Biochemist: The target is an acetyltransferase from Microbacteriaceae: MAEQDTGARHVARDGRVYRTEVVGWDDPRGARIRAAMEAEMDVRYEGRHADDPDWPAKAAVAFDPADVEAVVLLVLDGDDRDAAAHGVIRHLGDELELKKVVVDPAHRGTGLARVLMAELERVARERGARRLILQTGDRQPDAIQLYATAGWLPIDVYPPYIPVTNSVCFEKPLG

The starting design is a 77-residue minibinder: RSLKQMYFLLIYPDFPPEYQEKLKKIYEEAVKLYEKYGGDEENEEYLKEQEKIFEKYDALMEELYEKNVEKLDRVVN

Modelled complex:
Amino acid sequence: MAEQDTGARHVARDGRVYRTEVVGWDDPRGARIRAAMEAEMDVRYEGRHADDPDWPAKAAVAFDPADVEAVVLLVLDGDDRDAAAHGVIRHLGDELELKKVVVDPAHRGTGLARVLMAELERVARERGARRLILQTGDRQPDAIQLYATAGWLPIDVYPPYIPVTNSVCFEKPLG
Amino acid sequence: RSLKQMYFLLIYPDFPPEYQEKLKKIYEEAVKLYEKYGGDEENEEYLKEQEKIFEKYDALMEELYEKNVEKLDRVVN
Repeated sequence: MAEQDTGARHVARDGRVYRTEVVGWDDPRGARIRAAMEAEMDVRYEGRHADDPDWPAKAAVAFDPADVEAVVLLVLDGDDRDAAAHGVIRHLGDELELKKVVVDPAHRGTGLARVLMAELERVARERGARRLILQTGDRQPDAIQLYATAGWLPIDVYPPYIPVTNSVCFEKPLG
Repeated sequence: RSLKQMYFLLIYPDFPPEYQEKLKKIYEEAVKLYEKYGGDEENEEYLKEQEKIFEKYDALMEELYEKNVEKLDRVVN
């Protein structure tokens, strides 16, 4: 069934206007922004992997596209050829988990990360979830600060991240 | 919002130091209130006073967000 979304309109601090789109994993804009994200992650963490004792366990935690519930994009109003922001809601047991959260570099600095988080929460709520969960590394201060300012609450590390000793996990109740 | 979240942020090594003193004061108020009422979440007065403290926490988190928007948009997770 095609996912129904309102296409809610968001005005960034610089005046640019964005719309939410809920799409499938195969949407080409999603695929492109994910590839760019992975390249950015490789650059950010090059060399740090050598100093990260948890890297082997982190690399072993697989992401399976078959588990994807929804992909949420933010796109410019009037120019939807590329995604400005992206996040994935996936199944993990009985939970919905956020993965692959990113704002495209050309769209940073105007508050889109918080808009994206709010839209991911809205979509998950509309899908009946009682909460969202997520995992990040404890050496991700920007992510941790974003989640805290967006009202996410720390929780115990959950499977499969228990062997990843520097994991920080959060929940967002959606009730 | 929870005491657990405030405590987590206070002990998190990379929490911005310019906000640590403000957060510490809010957390200390919340702990004092907890002690005064024994954490009784059925007590209406406790809940009303707790909400006032959580409003201070919300304002601090909003200030942190507002002053760090560029950095926080750089999240890649």

How does it sit?

Structural biologist: The structures and outcomes here all come from a prediction model, not from measurement, and real binding may differ. The binder's first helix lies near target Pro154, and its third runs past target Thr149 and Arg114 to the Arg108–Gly111 loop. Its tail reaches target Met37 and Val101. This design is our first reference, the running best against which a variant is compared.

Biochemist: What does Tyr12→Val + Asp73→Val do to the binder?

Structural biologist: It is predicted to be strongly deleterious. Tyr12 hydrogen-bonds to the target backbone at Asp138, and Asp73 does so from Gly109 through Ala113. Valine side chains cannot make these bonds, but the variant cannot be placed reliably, and the two effects are inseparable.

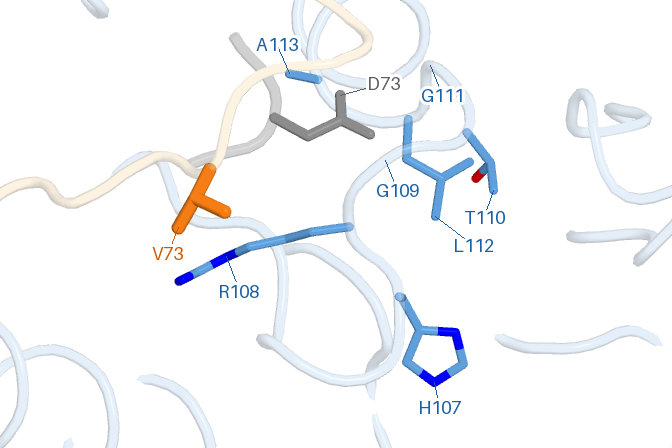
Asp73→Val overlaid on the reference pose beside target His107–Ala113, with the old side chain gray, the new one orange and target residues blue. Dashes in these pictures mark polar contacts in a single prediction; the discussion ignores those that don't recur across predictions.

Biochemist: And Glu66→Gln + Glu70→Pro?

Structural biologist: The pair is predicted to be neutral. Gln66 trades a salt bridge with target Arg13 for hydrogen bonds, while Pro70 only grazes target Gly109, where glutamate rested. Neither charge appears essential.

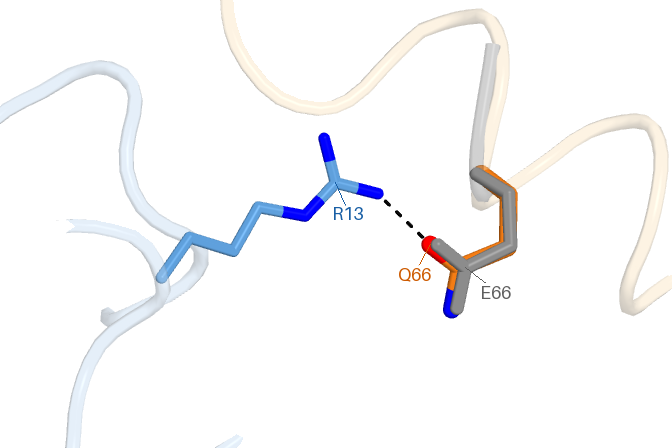
Glu66→Gln beside target Arg13.

Biochemist: What about Glu62→Asp + Arg74→Ala?

Structural biologist: Predicted binding is about the same. Asp62 preserves the salt bridge to target Arg114. Ala74 removes a positive charge near target Arg44 and still bonds to it through the backbone, which may explain why the long side chain is dispensable.

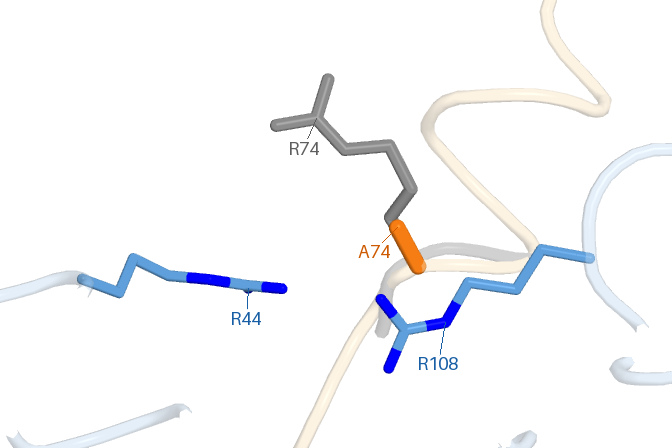
Arg74→Ala with target Arg44 and Arg108.

Biochemist: And Glu62→Leu?

Structural biologist: That is expected to be a far weaker binder. Leucine cannot form the salt bridge with target Arg114, and no dependable pose emerges. Since aspartate is tolerated, charge probably matters more here than length.

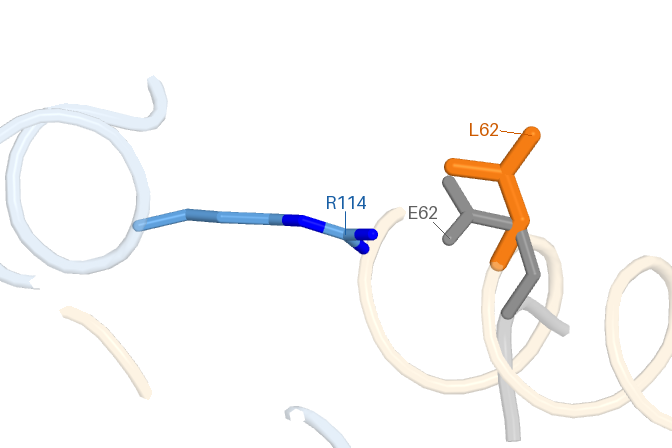
Glu62→Leu near target Arg114.

Biochemist: How does Phe8→Glu fare?

Structural biologist: It is predicted to be beneficial and becomes the reference. Glu8 keeps contact with target Pro154 but gives up the ring's packing against Val168 and Phe170, and approaches the like-charged Asp156. The gain may lie nearby: binder Gln5 exchanges its hydrogen bond to target Trp152 for bonds to the Pro154 backbone and Glu171, and binder Arg1 meets target Leu153.

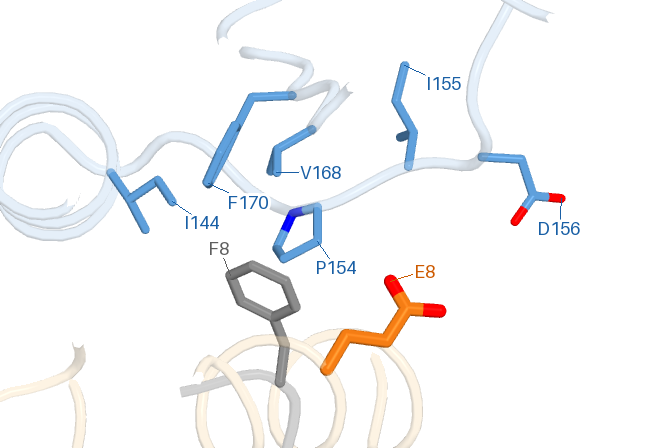
Phe8→Glu among target Pro154, Asp156, Val168 and Phe170.

Biochemist: With Glu8 in place, what about Met61→Leu?

Structural biologist: The variant is predicted to bind worse. Methionine lies against target Ala148 and Thr149, which the shorter, branched leucine hardly reaches, so looser packing is the likely cost.

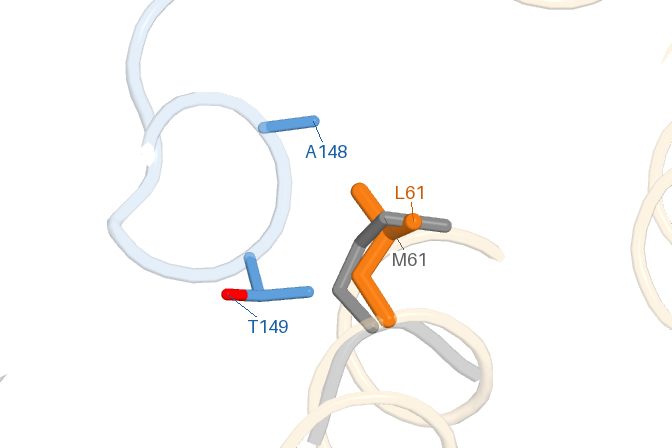
Met61→Leu beside target Ala148 and Thr149.

Biochemist: And Leu64→Val?

Structural biologist: It is predicted to bind far worse. Both side chains touch target Thr149, so the local contacts don't explain the drop. Farther away, binder Arg1 and Gln5 lose their newly gained interactions.

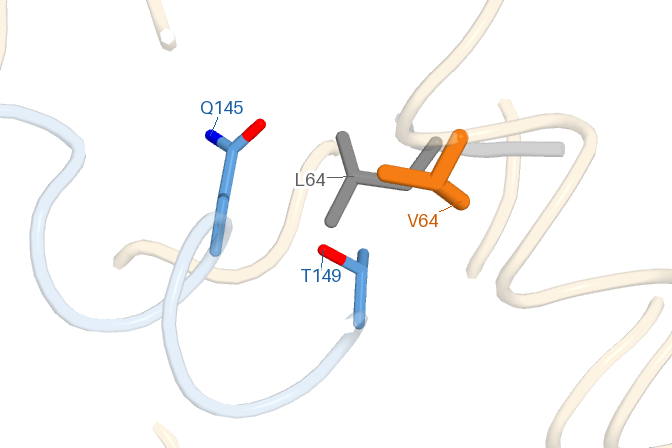
Leu64→Val with target Gln145 and Thr149.

Biochemist: What happens with Leu64→Tyr + Leu72→Phe?

Structural biologist: A much weaker binder is expected. Tyr64 adds a hydrogen bond to target Gln145, while Phe72 stays against target Gln145 and Leu146 but loses Asp142. Binder Arg1 and Gln5 again lose contacts. The ring may fit position 72 poorly, though the pair leaves that uncertain.

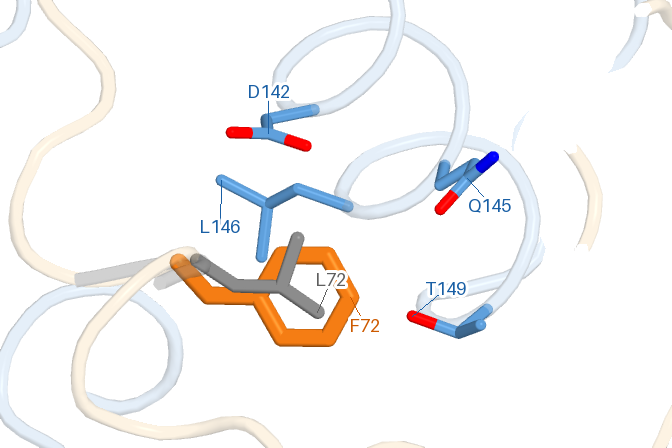
Leu72→Phe among target Asp142, Gln145 and Leu146.

Biochemist: And Asp14→Val + Val76→Ile?

Structural biologist: This variant is predicted to bind better, and both substitutions join Glu8 in the reference. Val14 keeps its contacts with target Pro141 and Gln145 and adds Ile144. Ile76 stays on target Met37 and Met41, exchanging Val102 for Glu40 and Arg44. Extra nonpolar surface plausibly suits both hydrophobic patches, but neither substitution can be credited alone.

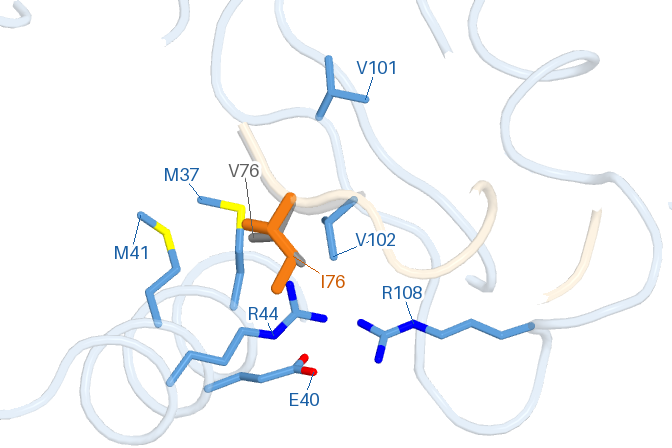
Val76→Ile among target Met37, Glu40, Met41 and Arg44.

Biochemist: What about Glu8→Arg + Leu64→Tyr?

Structural biologist: Together they are predicted to be neutral, so neither is kept. Arg8 gains a salt bridge with target Asp156, and Tyr64 a hydrogen bond with target Gln145, without evident net benefit. Tyrosine's acceptance here hints that Phe72 was the earlier liability, although the background differs.

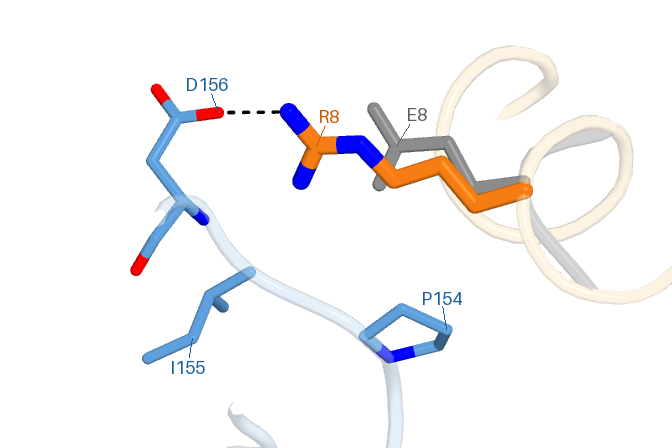
Glu8→Arg beside target Pro154, Ile155 and Asp156.

Biochemist: And Leu72→Gln + Asp73→Tyr?

Structural biologist: That is predicted to be severely deleterious. Gln72 makes no lasting contact where leucine nestled against target Asp142, Gln145 and Leu146. Tyr73 touches target Ala113 and Leu146 but replaces none of aspartate's hydrogen bonds. Either loss could be responsible.

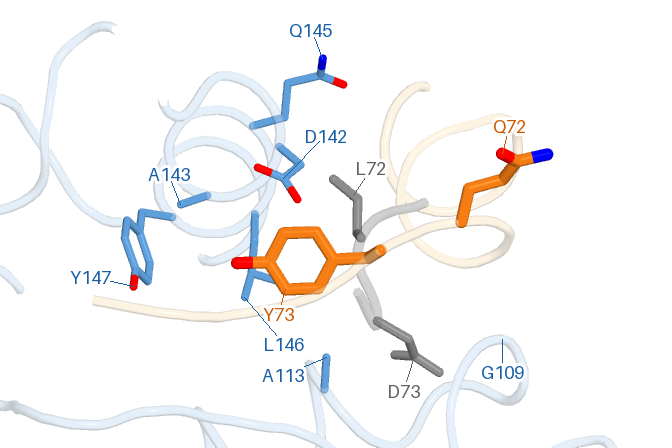
Leu72→Gln + Asp73→Tyr with target Gly109, Ala113, Asp142, Gln145 and Leu146.

Biochemist: How about Glu66→Gln + Val69→Trp?

Structural biologist: Little change in binding is expected. Gln66 again hydrogen-bonds to target Arg13. Trp69 retains valine's contacts with target Arg13 and Thr110 and adds Gly111, while binder Lys71 and Leu72 let go of target Gln145. There seems to be room for bulk, but no clear reward.

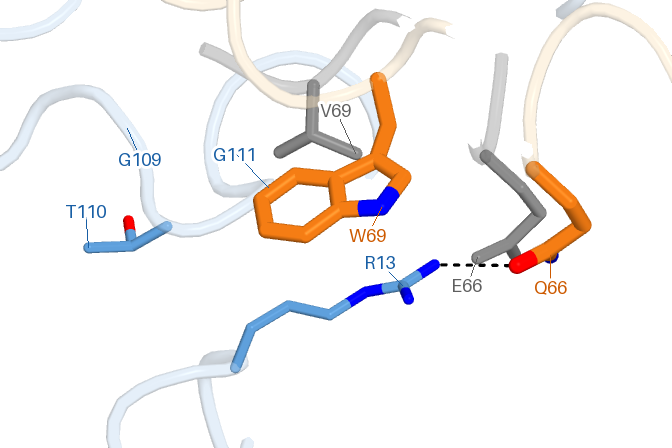
Glu66→Gln + Val69→Trp near target Arg13 and Gly109–Gly111.

Biochemist: And Met61→Gly + Leu72→Asn?

Structural biologist: They are predicted to make binding much worse. Gly61 loses nearly all contact with target Ala148 and Thr149, and Asn72 leaves that same helix, merely brushing target Arg108 and Gly109. Lost hydrophobic packing is a likely cause, and glycine may also loosen the binder's helix.

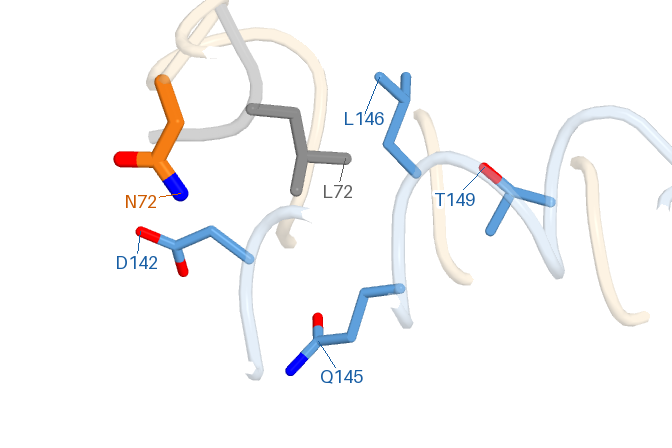
Leu72→Asn with target Asp142, Gln145 and Leu146.

Biochemist: What does Glu62→Asp + Asp73→Asn give?

Structural biologist: It is expected to be a far weaker binder. Asp62 still pairs with target Arg114, but Asn73 loses the hydrogen bonds to target Gly109–Ala113. Because Asp62 was tolerated before, suspicion falls on Asn73. Where a loop enters a helix, as the target's does here, exposed backbone NH groups typically favor a carboxylate over a neutral amide.

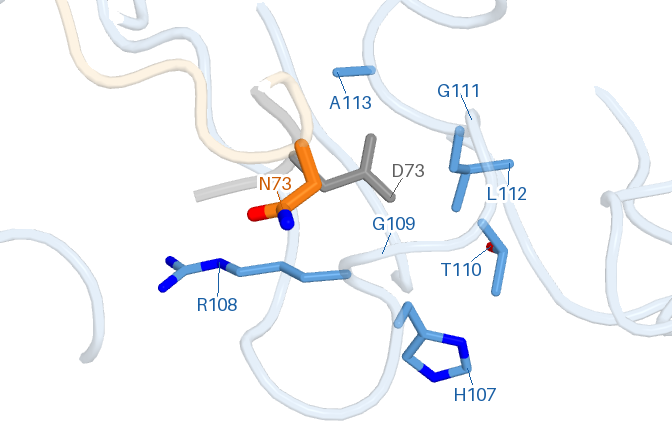
Asp73→Asn beside target His107–Ala113.

Biochemist: And Leu9→Phe?

Structural biologist: It is predicted to be neutral. The ring keeps target Pro154 and reaches Ala148 and Phe170, but binder Met61 slips off target Thr149, perhaps offsetting the added packing.

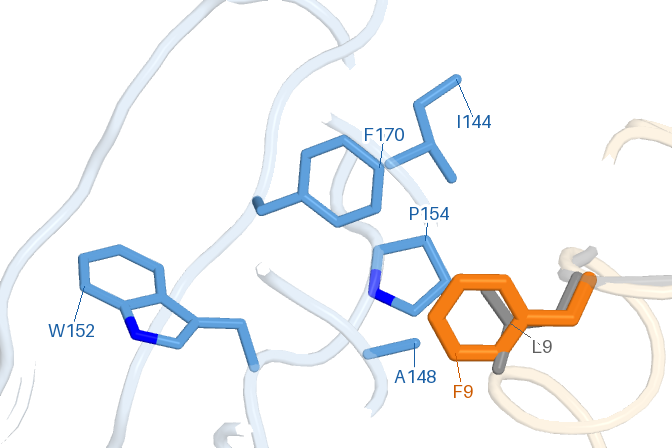
Leu9→Phe among target Ala148, Pro154 and Phe170.

Biochemist: What about Tyr65→Lys?

Structural biologist: Much worse binding is predicted. Lysine still touches target Arg114 and Thr149 but lacks tyrosine's hydrogen bond to the Gly111 backbone. Salt bridges from binder Glu62 to target Arg114 and binder Lys71 to target Asp142 also vanish. A positive charge beside Arg114 is probably unwelcome.

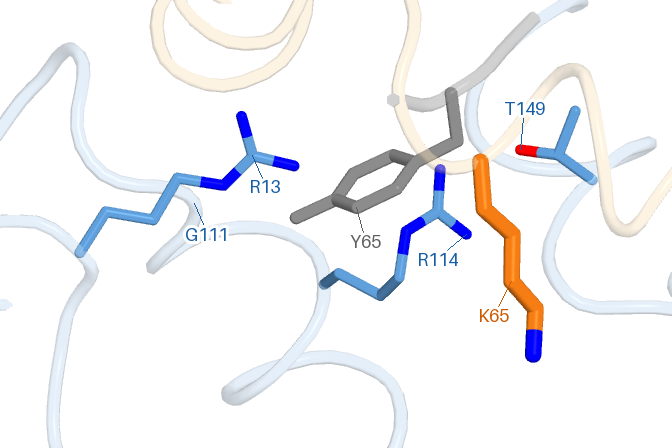
Tyr65→Lys with target Gly111, Arg114 and Thr149.

Biochemist: And Gln5→Glu + Asp73→Glu?

Structural biologist: The combination is predicted to be strongly deleterious. Glu5 loses hydrogen bonds to target Pro154 and Glu171 and faces the latter's negative charge. Glu73 retains the bonds to target Gly109–Ala113, though neighboring contacts shift. Repulsion at position 5, extra length at 73, or both could explain it.

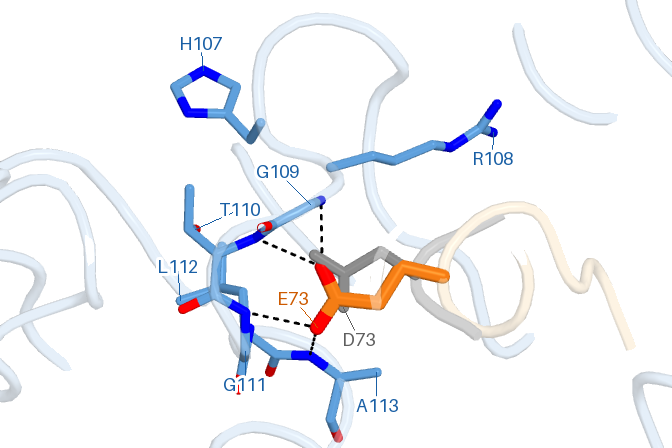
Asp73→Glu beside target His107–Ala113.

Biochemist: How does Glu8→Arg + Pro13→Asp fare?

Structural biologist: It is expected to be a stronger binder and becomes the reference. Arg8 replaces repulsion from target Asp156 with a salt bridge and hydrogen-bonds to the Ile155 backbone, while binder Tyr12 gains contact with target Pro154. Binder position 13 has no stable target contact before or after. Still, Arg8 was neutral alongside Tyr64, so Asp13 may contribute indirectly.

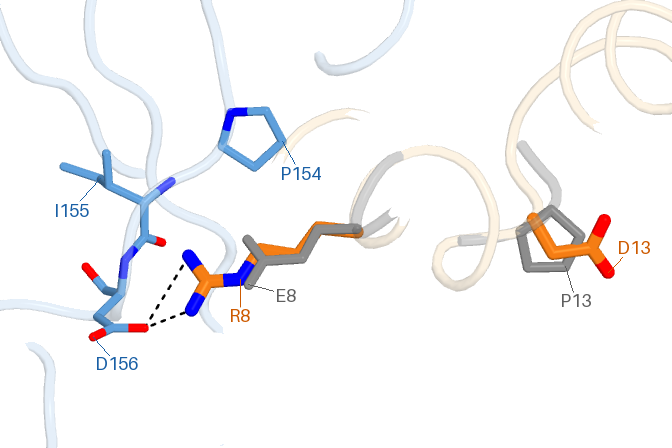
Glu8→Arg + Pro13→Asp with target Pro154, Ile155 and Asp156.

Biochemist: Which design is best overall?

Structural biologist: That one, which is predicted to bind far better than the start. It carries Phe8→Arg + Pro13→Asp + Asp14→Val + Val76→Ile: RSLKQMYRLLIYDVFPPEYQEKLKKIYEEAVKLYEKYGGDEENEEYLKEQEKIFEKYDALMEELYEKNVEKLDRVIN

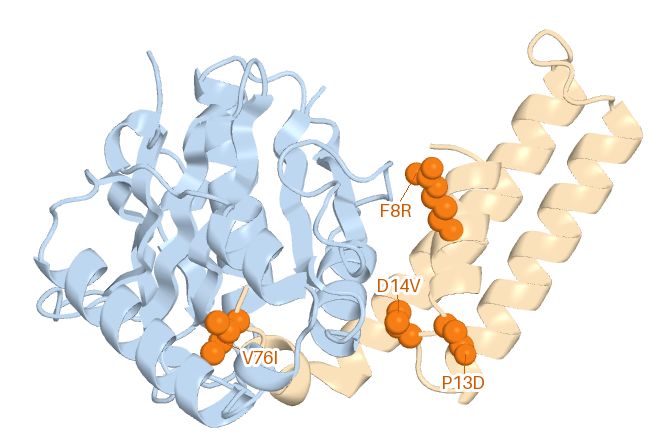
The final complex, with the target pale blue, the binder pale orange and side chains that differ from the start as orange spheres.

Biochemist: So what does this target want from a binder?

Structural biologist: The predictions favor aspartate at binder position 73 against the target's Gly109–Ala113 backbone, an acid at 62 facing target Arg114, and tyrosine at 65. Binder Met61, Leu64 and Leu72 supply packing along the target's Asp142–Thr149 stretch. On the first helix, the favored arrangement has neutral Gln5 beside target Glu171 and Arg8 beside target Asp156, with Arg8's benefit seen only together with Asp13. Nonpolar Val14 and Ile76 are likewise favored as a pair.

Binder positions 9, 66, 69, 70 and 74 appear more forgiving. The predictions argue against removing the charge at 62 or 73, shortening 61 or 64, or placing lysine at 65. Less certainly, since the evidence comes from paired substitutions, they also disfavor polar or aromatic residues at 72 and glutamate at 5 or 73.